Engineer: What surface does the binder cover on our target, a DUF1599 domain-containing protein from Prevotellaceae? The binder is an 87-residue minibinder.

Target: MCSIFSDFKETPIKKESEKSDADRFVDITDKMIDTYKRKNHDYGNAFSEMYDELGINYGYGKIREEVNRIKTLKDNEAQVANEPLEDALLDCANYCILTLMEYQKRKEHGAD

Starting binder: NREDNLRLLRRYFRVLMRGLDVDDAVDPDDPDSDVLHDILMDLNDAKHRFSAADDDDPEPRRELRRVVRRADDDVERIARRARRARQ

Predicted starting complex, target first:
């Protein structure tokens, strides 16, 4: 009787047909790029101007603000969808990227 | 005008940073922690509305100014309580 040891083992099947983590990452970054372009034609200058005034502390403060939103939103909602939480996560990532962009620009210009 | 907007945004940021620093000092289990998070969310919401608003509409600017003033007062009140609790 071979049915005990044959192919009744559960196989790890979730590899080839599901959206990969890399594909999910691309989708999220595409959304961030689109949001950046739509909102940022006037406001991208605003982030850069504030960073010129306050330096990395401005970037840090904006990141902390989004972490504070995440802290509140992660516990507040047992609903089916938590779009405010998704927005806070995306905004946090966006401010990290904006801060890195400003940091790198200044290093490239020999601020050392 | 542009200079007035930048001045308001600097005040907003100063209050934001102060509130985040106070939040670091407040025990997460203290009721003031929840109050502080609400204050910071109100501040964020008002700033977002101001930033998204048409330049012709003065109400989001007025709202942000009111919220910044209230947040400044409330954050300082919580900060004083936190300092007394440590002494």
């Amino acid at each position: 009787m071979c049915s005990i040891f044959s192919d009744f083992k559960e196989t790890p099947i979730k590899k080839e047909s599901e959206k990969s983590d890399a594909d999910r990452f691309v989708d999220i970054t595409d959304k961030m790029i689109d949001t950046y372009k739509r909102k940022n034609h006037d406001y991208g200058n605003a982030f850069s101007e504030m960073y010129d005034e306050l330096g990395i502390n401005y970037g840090y403060g904006k990141i902390r603000e989004e972490v504070n939103r995440i802290k509140t939103l992660k516990d507040n909602e047992a609903q089916v969808a938590n779009e405010p939480l998704e927005d806070a996560l995306l905004d946090c990532a966006n401010y990290c990227i904006l801060t890195l962009m400003e940091y790198q620009k200044r290093k490239e210009h020999g601020a050392d | 005008n542009r200079e007035d907007n930048l001045r308001l945004l600097r005040r907003y940021f100063r209050v934001l940073m102060r509130g985040l620093d106070v939040d670091d000092a407040v025990d997460p289990d203290d009721p003031d922690s929840d109050v502080l998070h609400d204050i910071l969310m109100d501040l964020n919401d008002a700033k977002h509305r101001f930033s998204a608003a048409d330049d012709d509409d003065p109400e989001p600017r007025r709202e942000l100014r009111r919220v910044v003033r209230r947040a400044d007062d409330d954050v300082e009140r919580i900060a004083r309580r936190a300092r007394r609790a440590r002494q």

Analyst: It covers a helical face rich in charged side chains, with a nonpolar patch around target Leu54, Tyr58 and Gly61. Every structure and change in binding described here is computed, not measured.

Engineer: In the first round, would the binder variant Tyr12Phe/Leu20Asp outcompete the starting design?

Analyst: No, it is predicted to lose badly, with no reliable pose. On helix 1, Tyr12 hydrogen-bonds to target Lys62 and Glu65, while Leu20 rests against target Arg64 and Glu65. Phenylalanine lacks the hydroxyl and aspartate puts negative charge near Glu65, so either could hurt. The start remains the running best.

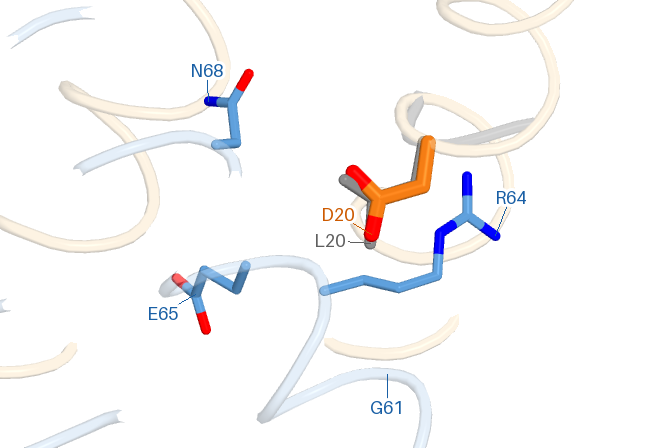
Leu20Asp, overlaid on the earlier pose, near target Arg64 and Glu65, with the old side chain gray, the new orange and target residues blue. The close-ups each come from a single predicted structure, whose polar contacts are dashed; the text goes by what most predictions agree on, which may be fewer bonds.

Engineer: If Leu40Asn/Ser51Tyr were made, would binding suffer?

Analyst: No, it is expected to hold about steady, so neither mutation is kept. On helix 2, position 40 trades target Asn68 for Glu65, and Tyr51 only grazes target Glu49 and Met50, apparently adding little.

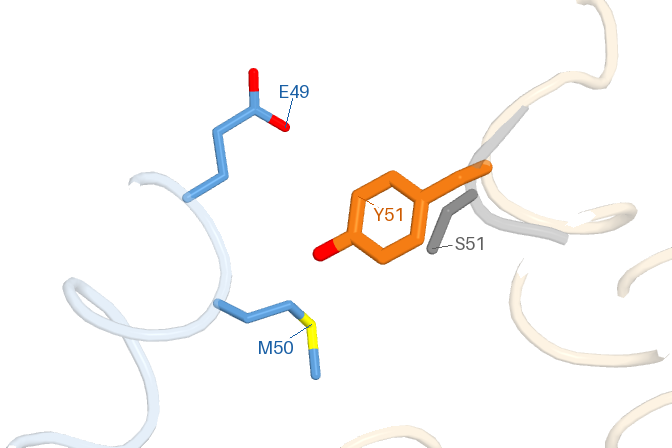
Ser51Tyr near target Glu49 and Met50, with the old binder overlaid on the new pose.

Engineer: How does binding shift with Phe13Leu/Asn44Ile/Gln87Arg?

Analyst: Downward, in the prediction, and the pose is uncertain. Phe13 covers the target's nonpolar patch, and Asn44 lies against target Glu65 and Arg69. Leucine may cover less, and isoleucine may suit those charges poorly. Gln87, in the tail, has no lasting contact to lose.

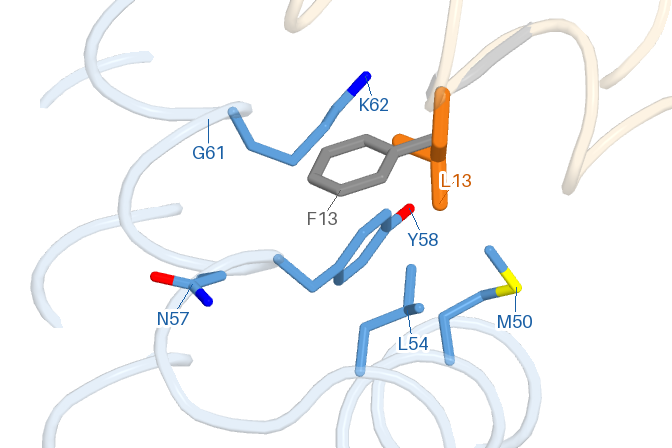
Phe13Leu, overlaid on the earlier pose, near target Leu54, Tyr58 and Gly61.

Engineer: Is Arg10Tyr/Phe13Ala/Leu20Glu better, worse or a tie?

Analyst: Far worse, as modelled, with no dependable pose. It removes Arg10's salt bridge to target Glu53, the Phe13 ring and the nonpolar Leu20 at once, so the blame cannot be divided.

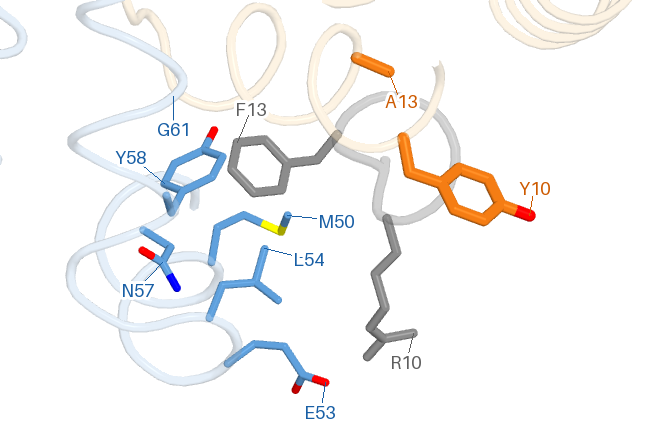
Phe13Ala and Arg10Tyr, overlaid on the earlier pose, near target Glu53, Leu54 and Tyr58.

Engineer: Does Arg10Gln/Leu20Ala/Ser33Ala weaken or strengthen the association?

Analyst: It is predicted to weaken it, leaving the pose unclear. Glutamine cannot form Arg10's salt bridge, and alanine offers less packing surface than Leu20. Ser33 makes no stable contact, so the other mutations are likelier causes.

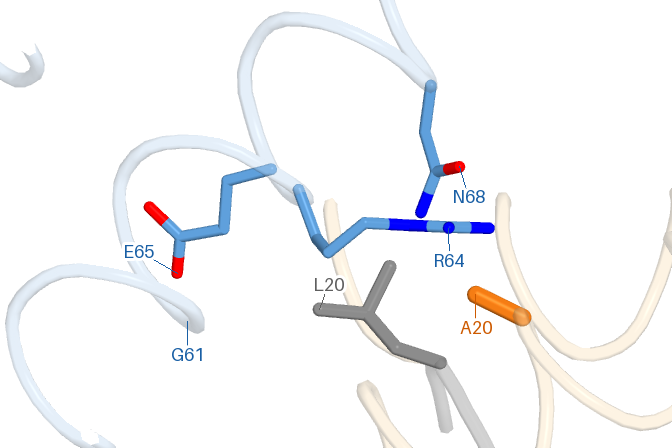
Leu20Ala near target Arg64 and Glu65.

Engineer: Would Leu20Glu/Ala52Leu outcompete the running best?

Analyst: No, it is expected to lose heavily, without a trustworthy pose. Ala52 only brushes target Tyr43. Glutamate at 20 could pair with target Arg64, but repulsion from Glu65 and lost nonpolar packing may outweigh that.

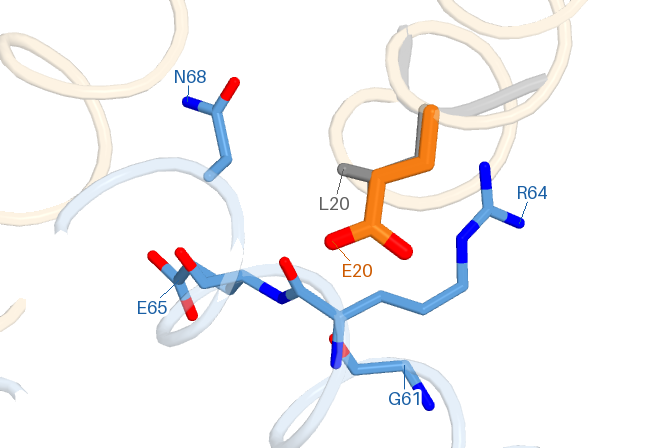
Leu20Glu, overlaid on the earlier pose, near target Arg64 and Glu65.

Engineer: Would binding suffer with Leu20Gln/Asp24Val?

Analyst: Yes, severely, by prediction, and no convincing pose emerges. Valine cannot keep Asp24's salt bridge to target Arg64. Glutamine, though neutral, probably matches the hydrocarbon stems of target Arg64 and Glu65 less well than leucine.

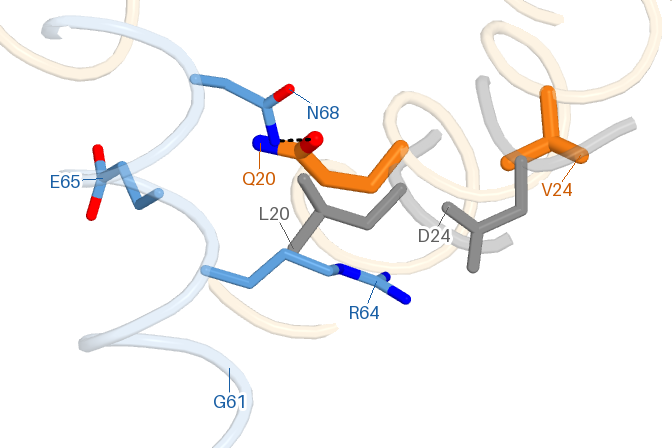
Leu20Gln and Asp24Val near target Arg64 and Glu65.

Engineer: Which way does His37Gln/His48Lys move binding?

Analyst: Upward, in the model, making this the running best. On helix 2, His37 hydrogen-bonds to target Asn68 and Lys71, whereas Gln37 bonds to Asn68 and Thr72. His48 has no steady partner, but Lys48 forms a salt bridge with target Asp91, despite the nearby positive Arg69. Binder Asn44 also gains hydrogen bonds. Either mutation could supply the benefit.

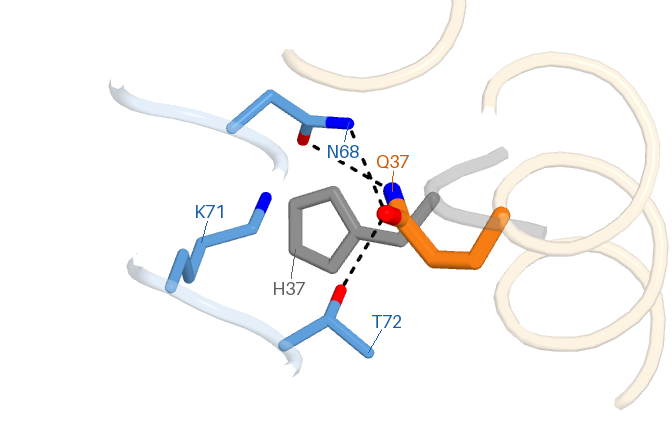
His37Gln near target Asn68, Lys71 and Thr72.

Engineer: How would you tag Asp21Gln/Leu40Thr: better, worse or tie?

Analyst: Worse, as computed. Asp21's salt bridge to target Arg64 disappears, with nothing in its place. Thr40 meets target Glu65, but the hydrogen bonds from binder Gln37 to target Asn68 and binder Asn44 to target Arg69 go. Those polar losses plausibly outweigh the new packing.

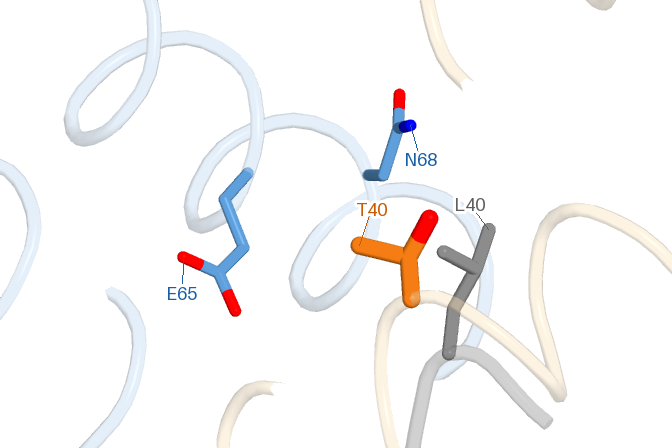
Leu40Thr near target Glu65 and Asn68.

Engineer: Does Arg2Asp/Ser51Met strengthen or weaken the association?

Analyst: The prediction is that it weakens it. Arg2 pairs with target Glu49, whereas aspartate shares that residue's charge and loses contact. Met51 reaches target Ala46, but binder Met41 leaves target Thr72 and binder Asn44 loses hydrogen bonds.

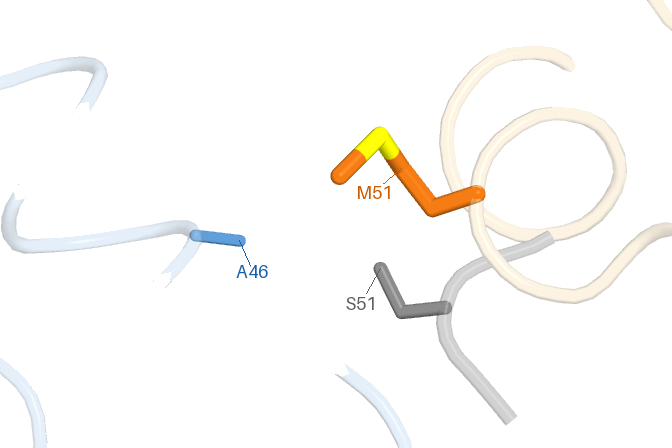
Ser51Met near target Ala46.

Engineer: Would Asp23Leu/Asn44Ser/Asp55Pro outcompete the running best?

Analyst: Yes, it is predicted to, and it becomes the running best. Pro55, in a loop, gains packing against target Tyr43, and binder Gln37 adds a bond to the backbone of target Asn68. Yet Leu23 gives up a salt bridge to target Lys71, and Ser44 keeps the hydrogen bond to target Glu65 while dropping those to Glu66 and Arg69. Better fit may compensate, but no single mutation can take the credit.

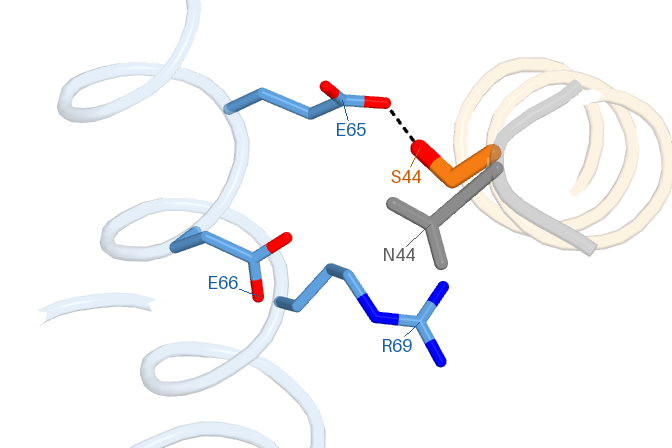
Asn44Ser near target Glu65, Glu66 and Arg69.

Engineer: If Leu16Ile/Asp21Asn/Asp54Arg were made, would binding suffer?

Analyst: No, predicted binding is about level, so the running best stands. Ile16 lies against target Glu65 as leucine does, and loop position 54 stays free of steady contact. Asn21 replaces the salt bridge to target Arg64 with a hydrogen bond, which may be enough.

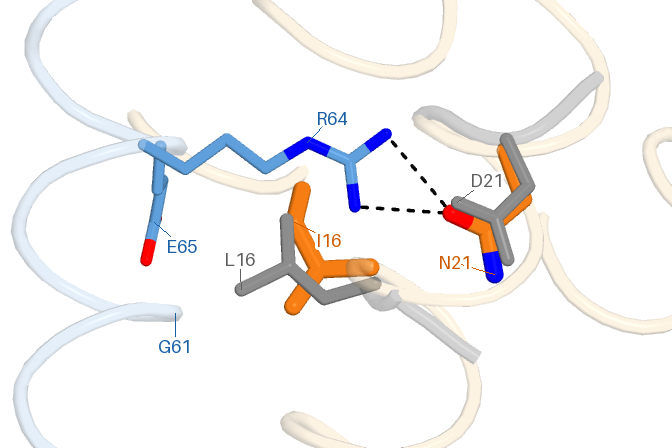
Leu16Ile and Asp21Asn near target Arg64 and Glu65.

Engineer: How does binding shift with Asp21Met/Lys48Phe/Ser51Leu?

Analyst: Sharply downward, in the prediction. Met21 loses target Arg64, and Phe48 abandons the salt bridges that Lys48 now makes with target Glu66, Glu83 and Asp91. Leu51 gains packing and a backbone hydrogen bond at target Tyr43, apparently too little to repay the lost charge pairs.

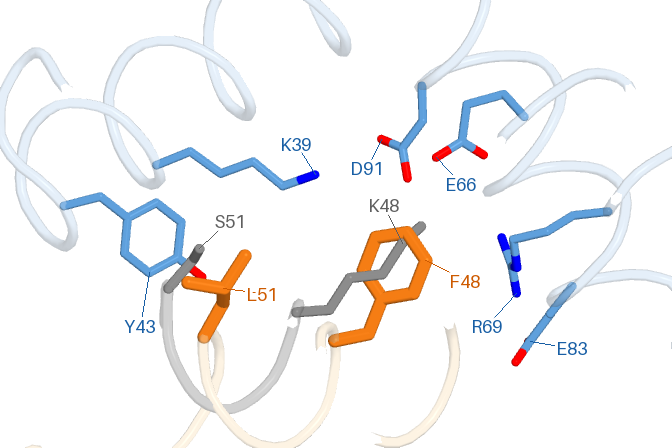
Lys48Phe and Ser51Leu with target Tyr43, Glu66, Glu83 and Asp91.

Engineer: Better, worse or tie for Leu20Phe/Gln37Leu/Pro55Ser?

Analyst: Much worse, as modelled. Leu37 cannot make glutamine's side-chain hydrogen bonds, and Ser55 loses target Tyr43. Phe20 still lies against target Arg64, but loses the backbone hydrogen bond to it and the packing with Asn68. Binder Asp21 loses its salt bridge too, so the ring may be too bulky.

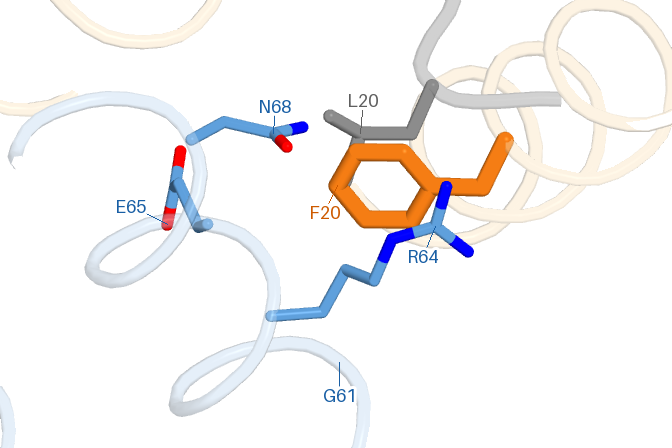
Leu20Phe near target Arg64, Glu65 and Asn68.

Engineer: Does Tyr12His/Leu16Met weaken or strengthen the association?

Analyst: It is predicted to strengthen it, and both mutations join the running best. His12 gives up tyrosine's hydrogen bonds to target Lys62 and Glu65, while Met16 retains the packing against Glu65. Binder Phe13 now reaches target Lys62, and binder Phe50 gains a backbone hydrogen bond with target Tyr43. That suggests a subtle reseating, though the contacts do not fully explain the gain.

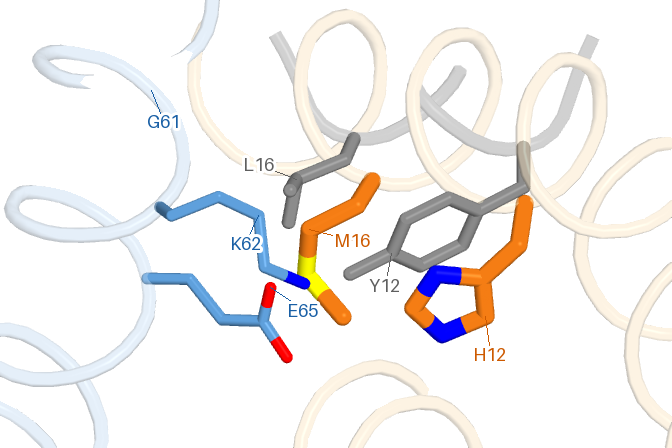
Tyr12His and Leu16Met near target Gly61, Lys62 and Glu65.

Engineer: Would Arg2Asp/Phe13Leu outcompete the running best?

Analyst: No, it is expected to lose. The salt bridge to target Glu49 goes again. Leu13 keeps target Tyr58 and Gly61 but no longer reaches Leu54 or Lys62.

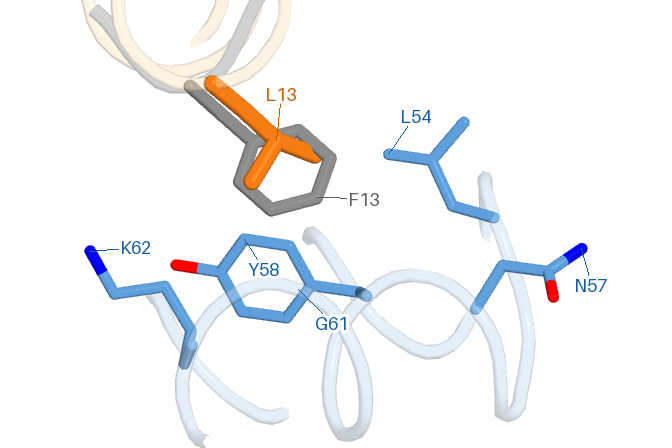
Phe13Leu near target Leu54, Tyr58, Gly61 and Lys62.

Engineer: Would binding suffer with Phe13Leu/Pro55Asp?

Analyst: Yes, predicted binding falls. Leu13 shows the same reduced coverage. Pro55 now rests against target Asp42, a contact aspartate loses, perhaps through repulsion, and binder Phe50 loses its bond to target Tyr43.

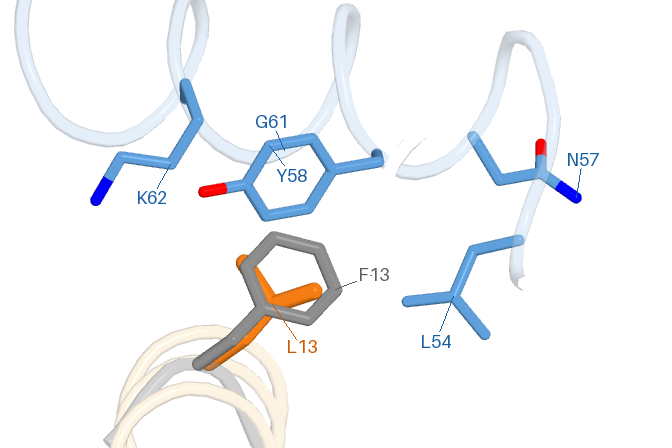
Phe13Leu with target Leu54, Tyr58, Gly61 and Lys62.

Engineer: Which design is best overall?

Analyst: The one carrying Tyr12His/Leu16Met/Asp23Leu/His37Gln/Asn44Ser/His48Lys/Asp55Pro. It is predicted to bind far better than the start, with a confidently modelled interface.

Final binder: NREDNLRLLRRHFRVMMRGLDVLDAVDPDDPDSDVLQDILMDLSDAKKRFSAADPDDPEPRRELRRVVRRADDDVERIARRARRARQ

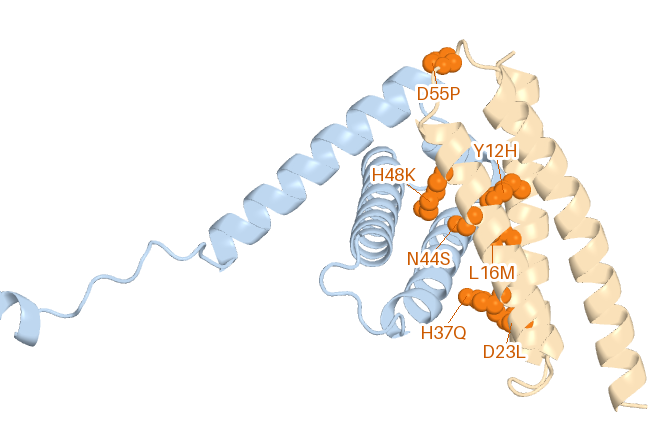
The final complex, with the target pale blue, the binder pale orange and side chains that differ from the start as orange spheres.

Engineer: So what does this target want from a binder?

Analyst: On helix 1, the predictions favor a broad aromatic ring at 13 over the target's nonpolar patch, and medium-sized nonpolar side chains at 16 and 20. Around these, they favor arginines at 2 and 10 facing target Glu49 and Glu53, and acids at 21 and 24 facing target Arg64, though asparagine at 21 seems tolerable.

Further along, they favor glutamine at 37 for target Asn68 and Thr72, a small polar residue at 44, lysine at 48 for target Glu66 and Asp91, and proline at 55 near target Asp42 and Tyr43.

They disfavor shrinking Phe13, replacing Leu20, reversing the charge at 2, or making 37 or 48 nonpolar, and larger residues at 51 bring no evident gain. Because mutations always come in groups here, each preference is an inference, best supported at 13 and 20, where every replacement tried is part of a losing design.